The site offered by basic blue protein poses a problem of mixed chemistry. It is built mostly from loops, with a short helical stretch, and it sets nonpolar side chains among histidines and acidic residues. A partner must displace water from this uneven surface while compensating any polar group that it covers. The partner considered here is a helical minibinder of 68 residues.

The target has the sequence MGERRDNGASIIVMVLFSMFVFHCKKIDADTYTVGDESGWTFDVQNWPSGKTFKEGDILVFNYTPEVHNVVRVNEYGYNSCVALGGSKFYESGADRITLAKGPNYFICSIPGHCNSGMMKIALNAN

The starting binder has the sequence SLAYQYLVLRLQKELGGELSLFEIMKLAEEEYKRIMAAAKSAAARERIYARLAAEYRKLKREVEAAQQ

Backbone model:
């Protein structure tokens, strides 16, 4: 007869392992490249469609610096294609931006790019 | 950037009757990339950037003066 600790320890280890796995999956961030292979470029507005995002996920914005930028805006800035005062600007050409819970909005503020070029995305992170 | 915006404005002046703003913005991006890729050093890139930015300011002033 095996020792009681083999049966009891096995159950405890499996419970702790399950709790650990569940916890790790709960905090895993997913990383998305905006626009996929095309990157952050014209006509990207529909890229978020069909995707599910959560708080802590990371968006990667790849583009030619000086030609484009990334501006984190509110709903008004998104709808109006305007980078209001206090908006956070990214200009590196390879920005990694962590999603906040709830609505997230990003535009390119280079003249004509957001409104005529459709370089804007809106998404919700659960 | 002023350098990219100069290319857009110049191409609009040259091709605005033939191409949409969207097409011009895409051409300007391609031209910007070609220009900067041809620069042989960071210093060369900075000189090109400064030159294009100065040309933008000049062209913008000329456009504004013509509207007065």
């Amino acid at each position: 007869m095996g020792e009681r600790r083999d049966n009891g320890a096995s159950i405890i280890v499996m419970v702790l392992f399950s709790m650990f796995v569940f916890h790790c999956k709960k905090i895993d961030a997913d990383t998305y490249t905006v626009g996929d292979e095309s990157g952050w470029t014209f006509d990207v507005q529909n890229w978020p469609s069909g995707k599910t995002f959560k708080e802590g996920d990371i968006l990667v914005f790849n583009y030619t610096p000086e030609v484009h930028n990334v501006v984190r805006v509110n709903e008004y800035g998104y709808n109006s294609c305007v980078a209001l005062g206090g908006s956070k600007f990214y200009e590196s050409g390879a920005d990694r931006i962590t999603l906040a819970k709830g609505p997230n909005y990003f535009i390119c503020s280079i003249p004509g790019h957001c409104n005529s070029g459709m370089m804007k995305i809106a998404l919700n992170a659960n | 950037s002023l350098a990219y915006q100069y290319l857009v404005l110049r191409l609009q002046k040259e091709l605005g009757g033939e191409l949409s703003l969207f097409e011009i913005m895409k051409l300007a991006e391609e031209e910007y990339k070609r220009i900067m890729a041809a620069a042989k050093s960071a210093a060369a890139r900075e000189r090109i950037y400064a030159r294009l930015a100065a040309e933008y300011r000049k062209l913008k002033r000329e456009v504004e003066a013509a509207q007065q």

All structures and binding outcomes described here are computed predictions, and none comes from an assay.

In the starting complex, the binder's first helix sets Y4 against target V67, I110 and H113, and Q5 against target P111. Its second helix runs from target F42, met by binder F22, M25 and K26, to the target loop spanning T64 to H68, met by binder E29, Y32 and K33. Binder S1, at the amino terminus, and Y49, in the third helix, both reach target E66. Each round makes one mutation in the current lead, the best design up to that point, and compares the two.

The first round tests Y4→M, and the predicted effect is detrimental. The tyrosine lies against target V67, I110 and H113 and forms a hydrogen bond with the histidine. Methionine is nonpolar but has neither the flat ring nor the hydroxyl, and either loss could matter. The variant cannot be placed reliably on the target, so its contacts are unknown, and the starting design remains the current lead.

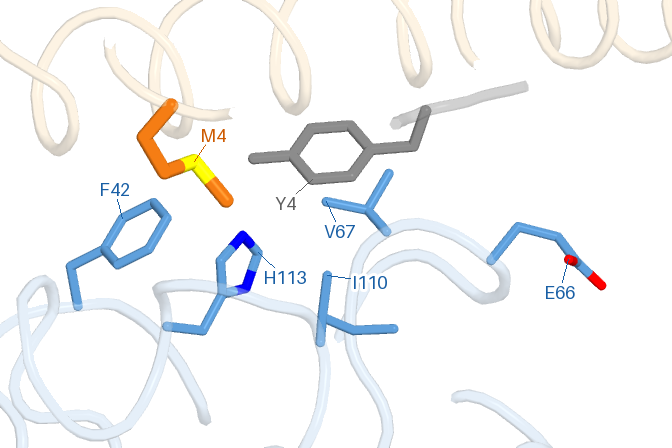
Y4→M is shown with the old side chain in gray, the new one in orange, and target residues including V67, I110 and H113 in blue. Dashes in these pictures mark polar contacts in a single prediction; the description keeps to bonds found in a majority of the models.

With L21→D, the modelled interaction is reinforced. The leucine, in the second helix, only grazes target S116, and the aspartate makes no lasting contact with the target. The contacts therefore do not explain the gain, although a charged group may suit the watery rim of an interface better than a largely unused nonpolar one. This variant becomes the current lead.

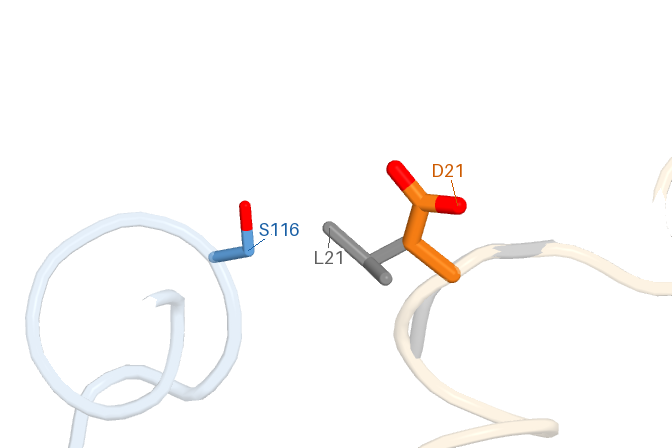
L21→D is shown beside target S116.

E29→I, applied to this new lead, yields a much looser predicted binder. The glutamate rests against target V67 and H68 and is hydrogen-bonded to H68. Isoleucine could in principle cover the valine, but it offers the histidine no polar partner, which may be why no dependable complex emerges. The glutamate is kept.

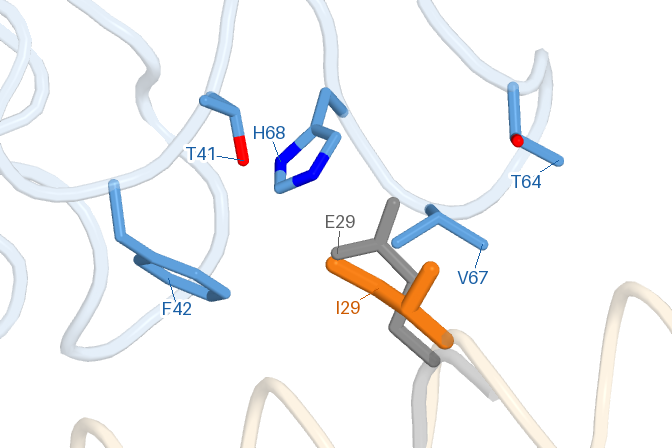
E29→I is overlaid on the lead's pose near target T64, V67 and H68.

If M25→E is made, binding is expected to be far poorer. In the current lead, the methionine extends from the second helix to target F42 and G112, an aromatic ring and a residue with no side chain. The variant has no trustworthy placement, but the probable cost is that of removing water from a carboxylate at a spot suited to a nonpolar group. Methionine stays.

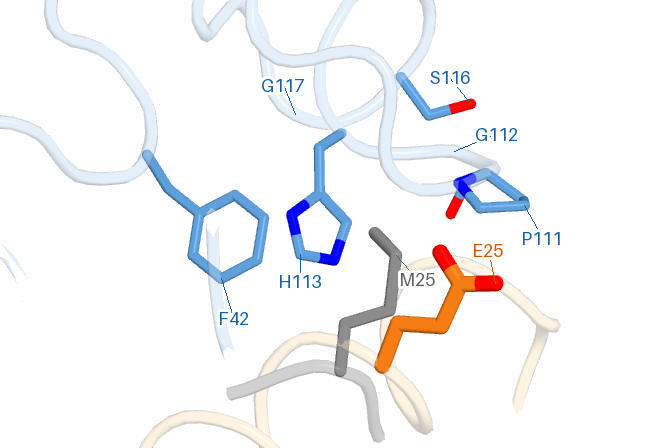
M25→E is shown with target F42, G112, H113 and S116.

For K33→N, the computed verdict is unfavorable. The lysine leans on target T64, whereas the asparagine forms a hydrogen bond to it. A new hydrogen bond need not be a net gain, since both partners give up bonds to water, and here it apparently fails to repay the lost packing of the longer side chain. The lead retains K33.

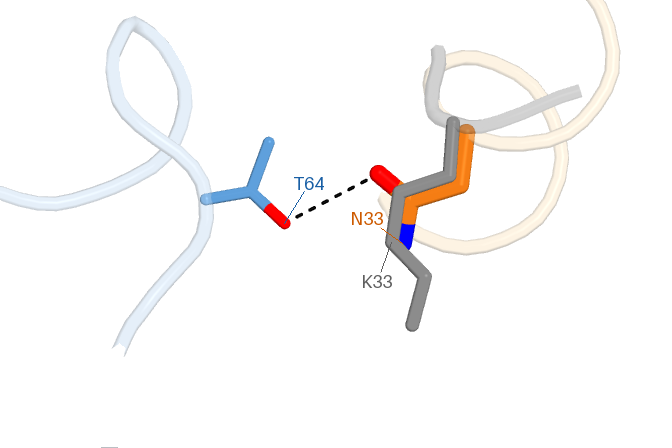
K33→N is shown beside target T64.

Through E29→D, the predicted interaction is severely undermined. Aspartate preserves the charge of the glutamate that bonds to target H68, but it is one methylene group shorter, and the binder's position becomes uncertain. Charge alone thus seems insufficient, presumably because the carboxylate must also reach the histidine. The mutation is set aside.

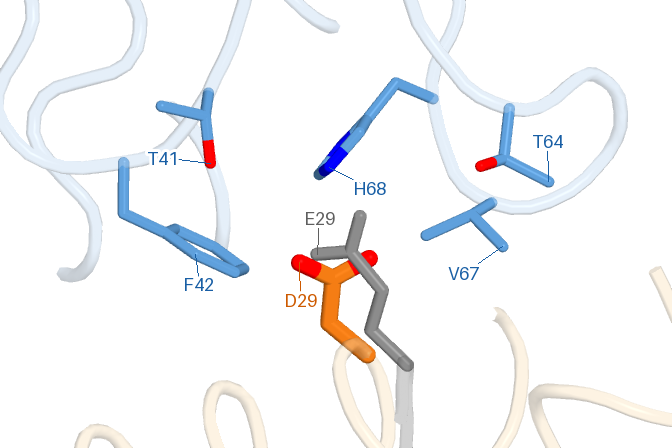
E29→D is shown with target T64, V67 and H68.

S1→T yields a binder predicted to be about equivalent to the current lead. The serine touches target E66 and is hydrogen-bonded to its backbone, in part through its own backbone. Threonine still touches E66 and bonds to it through the binder's main chain, which suggests that the added methyl group matters little. With no advantage to the change, S1 is kept.

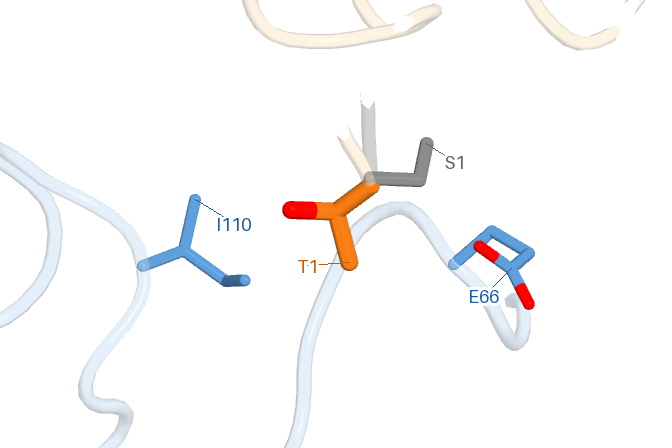
S1→T is shown with target E66 and I110.

If E29→A is made, poorer binding is predicted. Cutting the side chain back to a methyl group removes the carboxylate that pairs with target H68 and most of the surface available to target V67. No well-defined complex results, although the penalty is smaller than with isoleucine or aspartate. Alanine may simply leave a vacancy where those residues add an ill-suited group. The lead is unchanged.

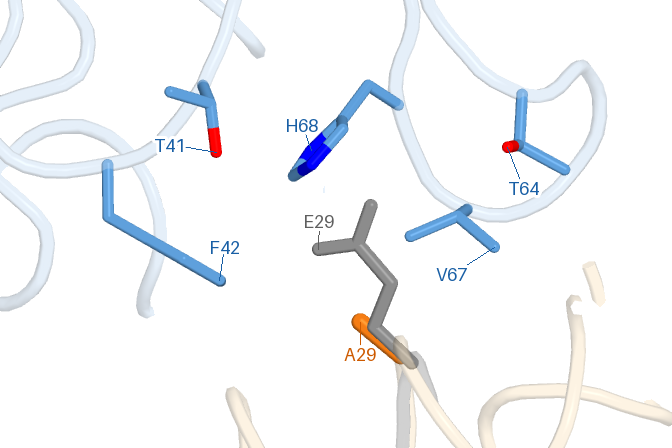
E29→A is shown near target F42, V67 and H68.

The round testing E29→K returns a strongly detrimental prediction. A hydrogen-bond acceptor facing target H68 gives way to a longer, positively charged donor. The variant's contacts cannot be established, but if the histidine donates the original bond, lysine would be unable to receive it. The lead keeps its glutamate.

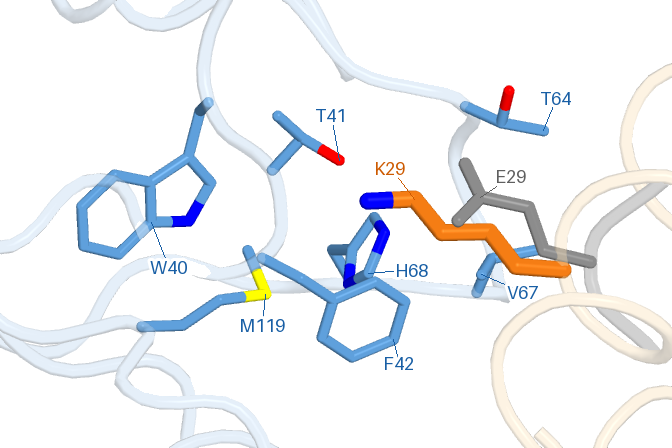
E29→K is overlaid on the lead's pose among target residues including W40, V67, H68 and M119.

Y4→W greatly weakens the modelled interaction. Tryptophan is aromatic and can donate a hydrogen bond, but its ring system is broader and its donor lies elsewhere. It may not fit the space that tyrosine occupies against target V67, I110 and H113, though there is no reliable bound structure to confirm this. Y4 is retained.

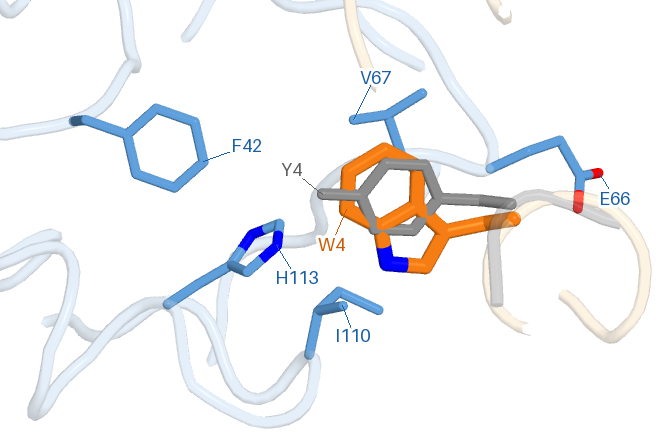
Y4→W is overlaid on the lead's pose near target V67, I110 and H113.

Y4→F, applied to the same lead, yields a far looser binder in the prediction. Phenylalanine lacks only the hydroxyl of tyrosine, yet the binder no longer settles into a clear position. This points to the hydrogen bond with target H113 as an important part of the tyrosine's role. It is not a complete account, since methionine also lacks the hydroxyl and costs less, a difference that the contacts leave unexplained. The tyrosine stays.

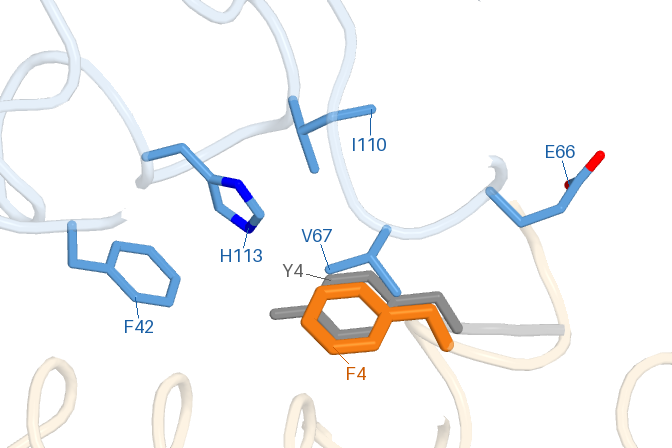
Y4→F is shown with target V67, I110 and H113.

If M25→W is made, binding is expected to be poorer. Tryptophan keeps the methionine's contacts with target F42 and G112 and also reaches H113 and S116. Elsewhere, however, binder E29 loses both its hydrogen bond and its packing with target H68, and binder S1 loses a bond to the backbone of target E66. The bulky ring seems to gain local contact by shifting the rest of the binder, and it is not adopted.

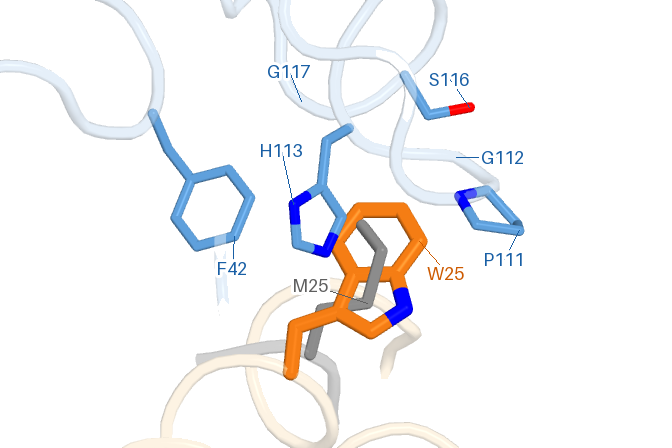
M25→W is shown with target F42, G112, H113 and S116.

The computed verdict on E29→Y is strongly unfavorable. Tyrosine can form hydrogen bonds, but its neutral hydroxyl sits at the end of a large, rigid ring. It probably cannot reproduce the fit of glutamate against target V67 and H68, and the variant's binding mode is unresolved. E29 remains in the lead.

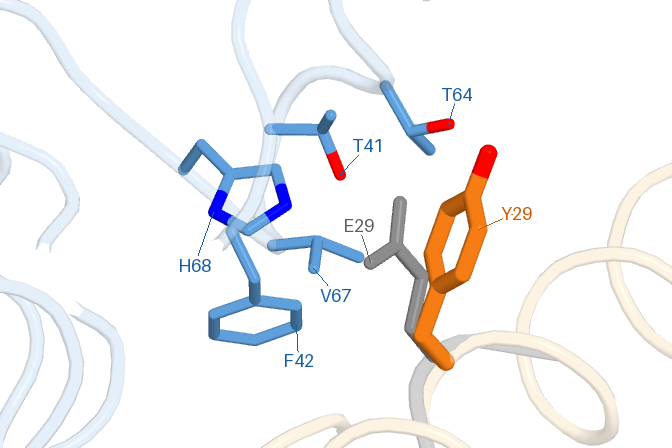
E29→Y is overlaid on the lead's pose near target T64, V67 and H68.

Owing to Y49→K, the predicted interaction is strengthened. In the current lead, this third-helix tyrosine only brushes target E66, whereas the lysine packs against it. A flexible, positive side chain is a plausible match for an acidic neighbor, although no salt bridge is seen in this complex. The backbone-to-backbone hydrogen bond between binder S1 and target E66 is lost without cancelling the gain. K49 joins D21 in the current lead.

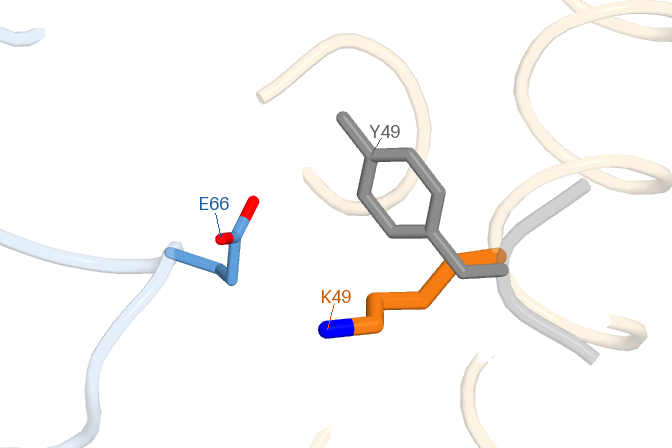
Y49→K is shown beside target E66.

Y4→S, applied to this lead, yields a much weaker predicted binder, with no settled position on the target. Serine keeps a hydroxyl but holds it close to the helix, probably too far from target H113, and it has no ring to cover target V67 and I110. Taken with the phenylalanine result, this suggests that ring and hydroxyl are needed together. The mutation is dropped.

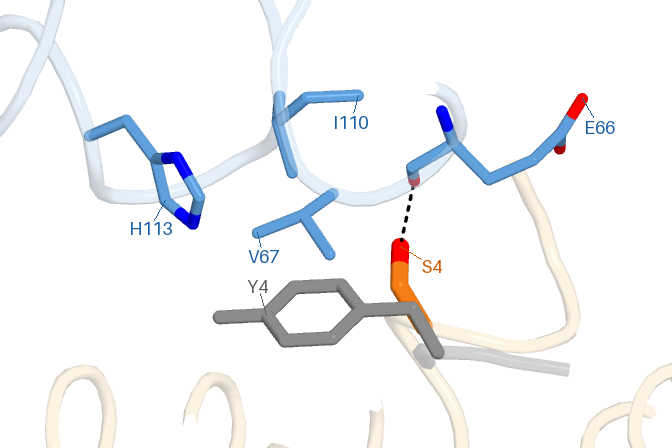
Y4→S is shown with target E66, V67, I110 and H113.

If F22→L is made, binding is predicted to be far better. The phenylalanine, in the second helix, contacts target F42 and G117, while the leucine contacts F42 alone. The contacts by themselves do not account for so large a gain. Leucine may fit more comfortably against the target's ring, and it generally favors helical structure more than phenylalanine does. The current lead now carries D21, L22 and K49.

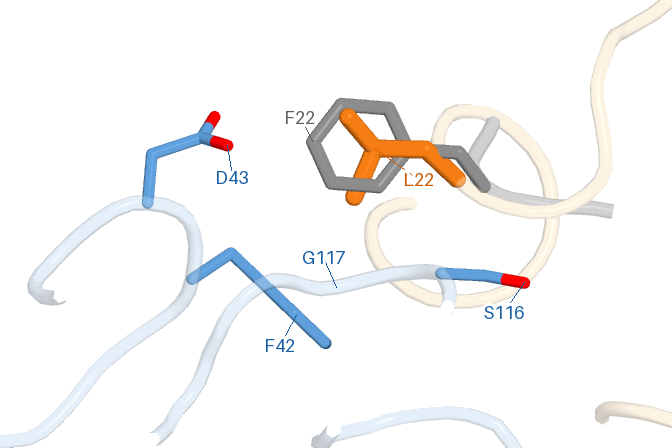
F22→L is shown with target F42, D43, S116 and G117.

Y32→L is strongly detrimental to modelled binding. The tyrosine spans target T64, E66 and V67, and of these the leucine keeps only E66. Binder Q5 also loses touch with target P111, while the hydrogen bond from binder S1 moves to the backbone of E66. Binder K49 gains a salt bridge with E66, but this evidently does not make up for what is lost, most plausibly the ring's broad coverage of the loop. Y32 is kept.

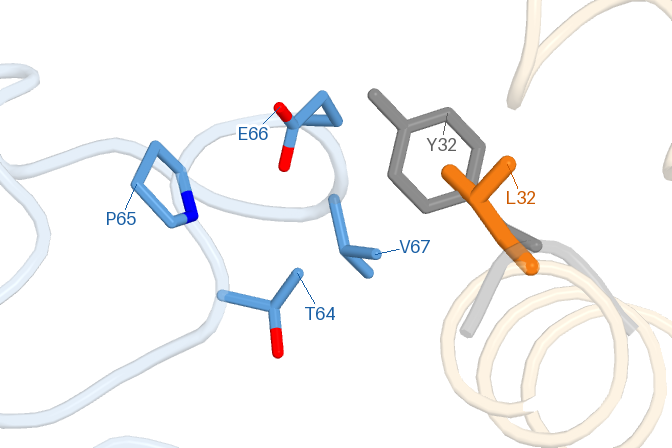
Y32→L is shown with target T64, P65, E66 and V67.

With Y4→R, the computed interaction is badly undermined. Arginine has length and hydrogen-bond donors, but it would bring a charge to where tyrosine covers the nonpolar target residues V67 and I110 and bonds to H113. That mismatch is a likely cause, though the variant's placement is too uncertain to show it. The lead stands.

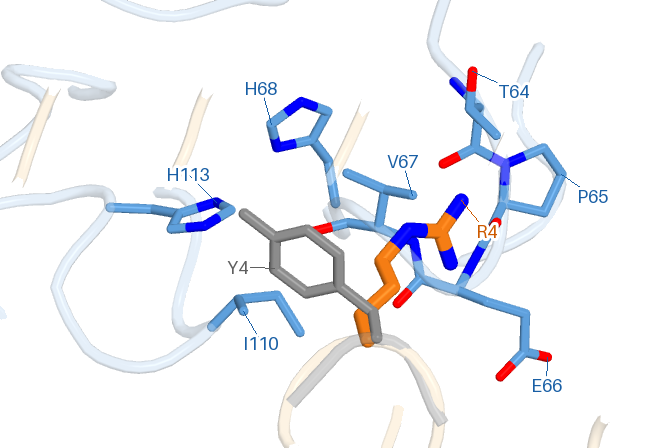
Y4→R is overlaid on the lead's pose near target V67, H68, I110 and H113.

S1→M yields a binder of about the same predicted strength as the current lead. The serine touches target E66 and is hydrogen-bonded to it, whereas methionine makes only glancing contact, and binder K33 also comes away from target T64. As with threonine, the result suggests that the terminal side chain contributes little. Serine is retained.

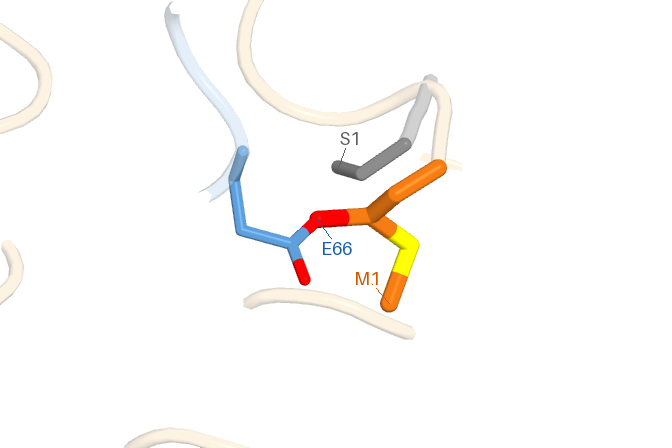
S1→M is shown beside target E66.

The best design of the series is L21→D/F22→L/Y49→K. It is predicted to bind far better than the starting design, and its interface is modelled with confidence.

Its sequence is SLAYQYLVLRLQKELGGELSDLEIMKLAEEEYKRIMAAAKSAAARERIKARLAAEYRKLKREVEAAQQ

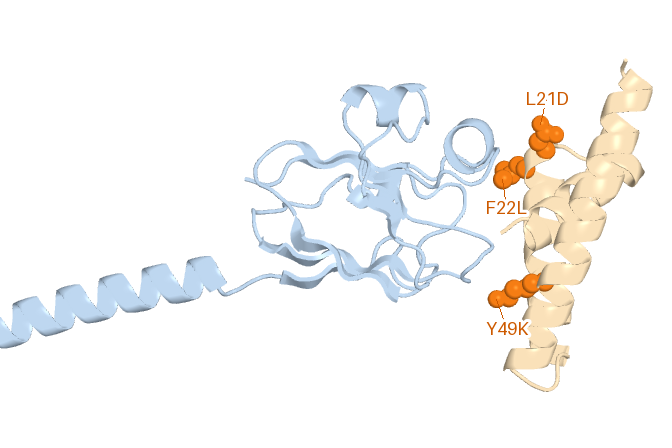
The whole complex is shown with the target in pale blue, the binder in pale orange, and the side chains of L21→D/F22→L/Y49→K as orange spheres.

Against this target, the predictions favor a binder that gives both histidines a well-placed polar partner while covering the nonpolar residues around them. Binder position 4 calls for tyrosine, with its ring on target V67 and I110 and its hydroxyl at H113. Position 29 calls for glutamate, which has both the reach and the chemistry to pair with target H68. Every replacement tried at these positions lowers predicted binding, including the close relatives phenylalanine and aspartate.

Around these anchors, the predictions favor nonpolar side chains of moderate size against target F42, namely leucine at binder position 22 and methionine at 25. The aromatic residues examined there fare worse, and glutamate at 25 fares far worse. Along the target loop from T64 to V67, tyrosine is strongly preferred to leucine at binder position 32, and lysine is preferred to asparagine at 33. At the binder's rim, lysine at 49 suits target E66, aspartate at 21 improves on leucine, and position 1 tolerates both substitutions tried. The predictions give no support to gaining a hydrogen bond, a salt bridge or extra local contact at the expense of the fit elsewhere.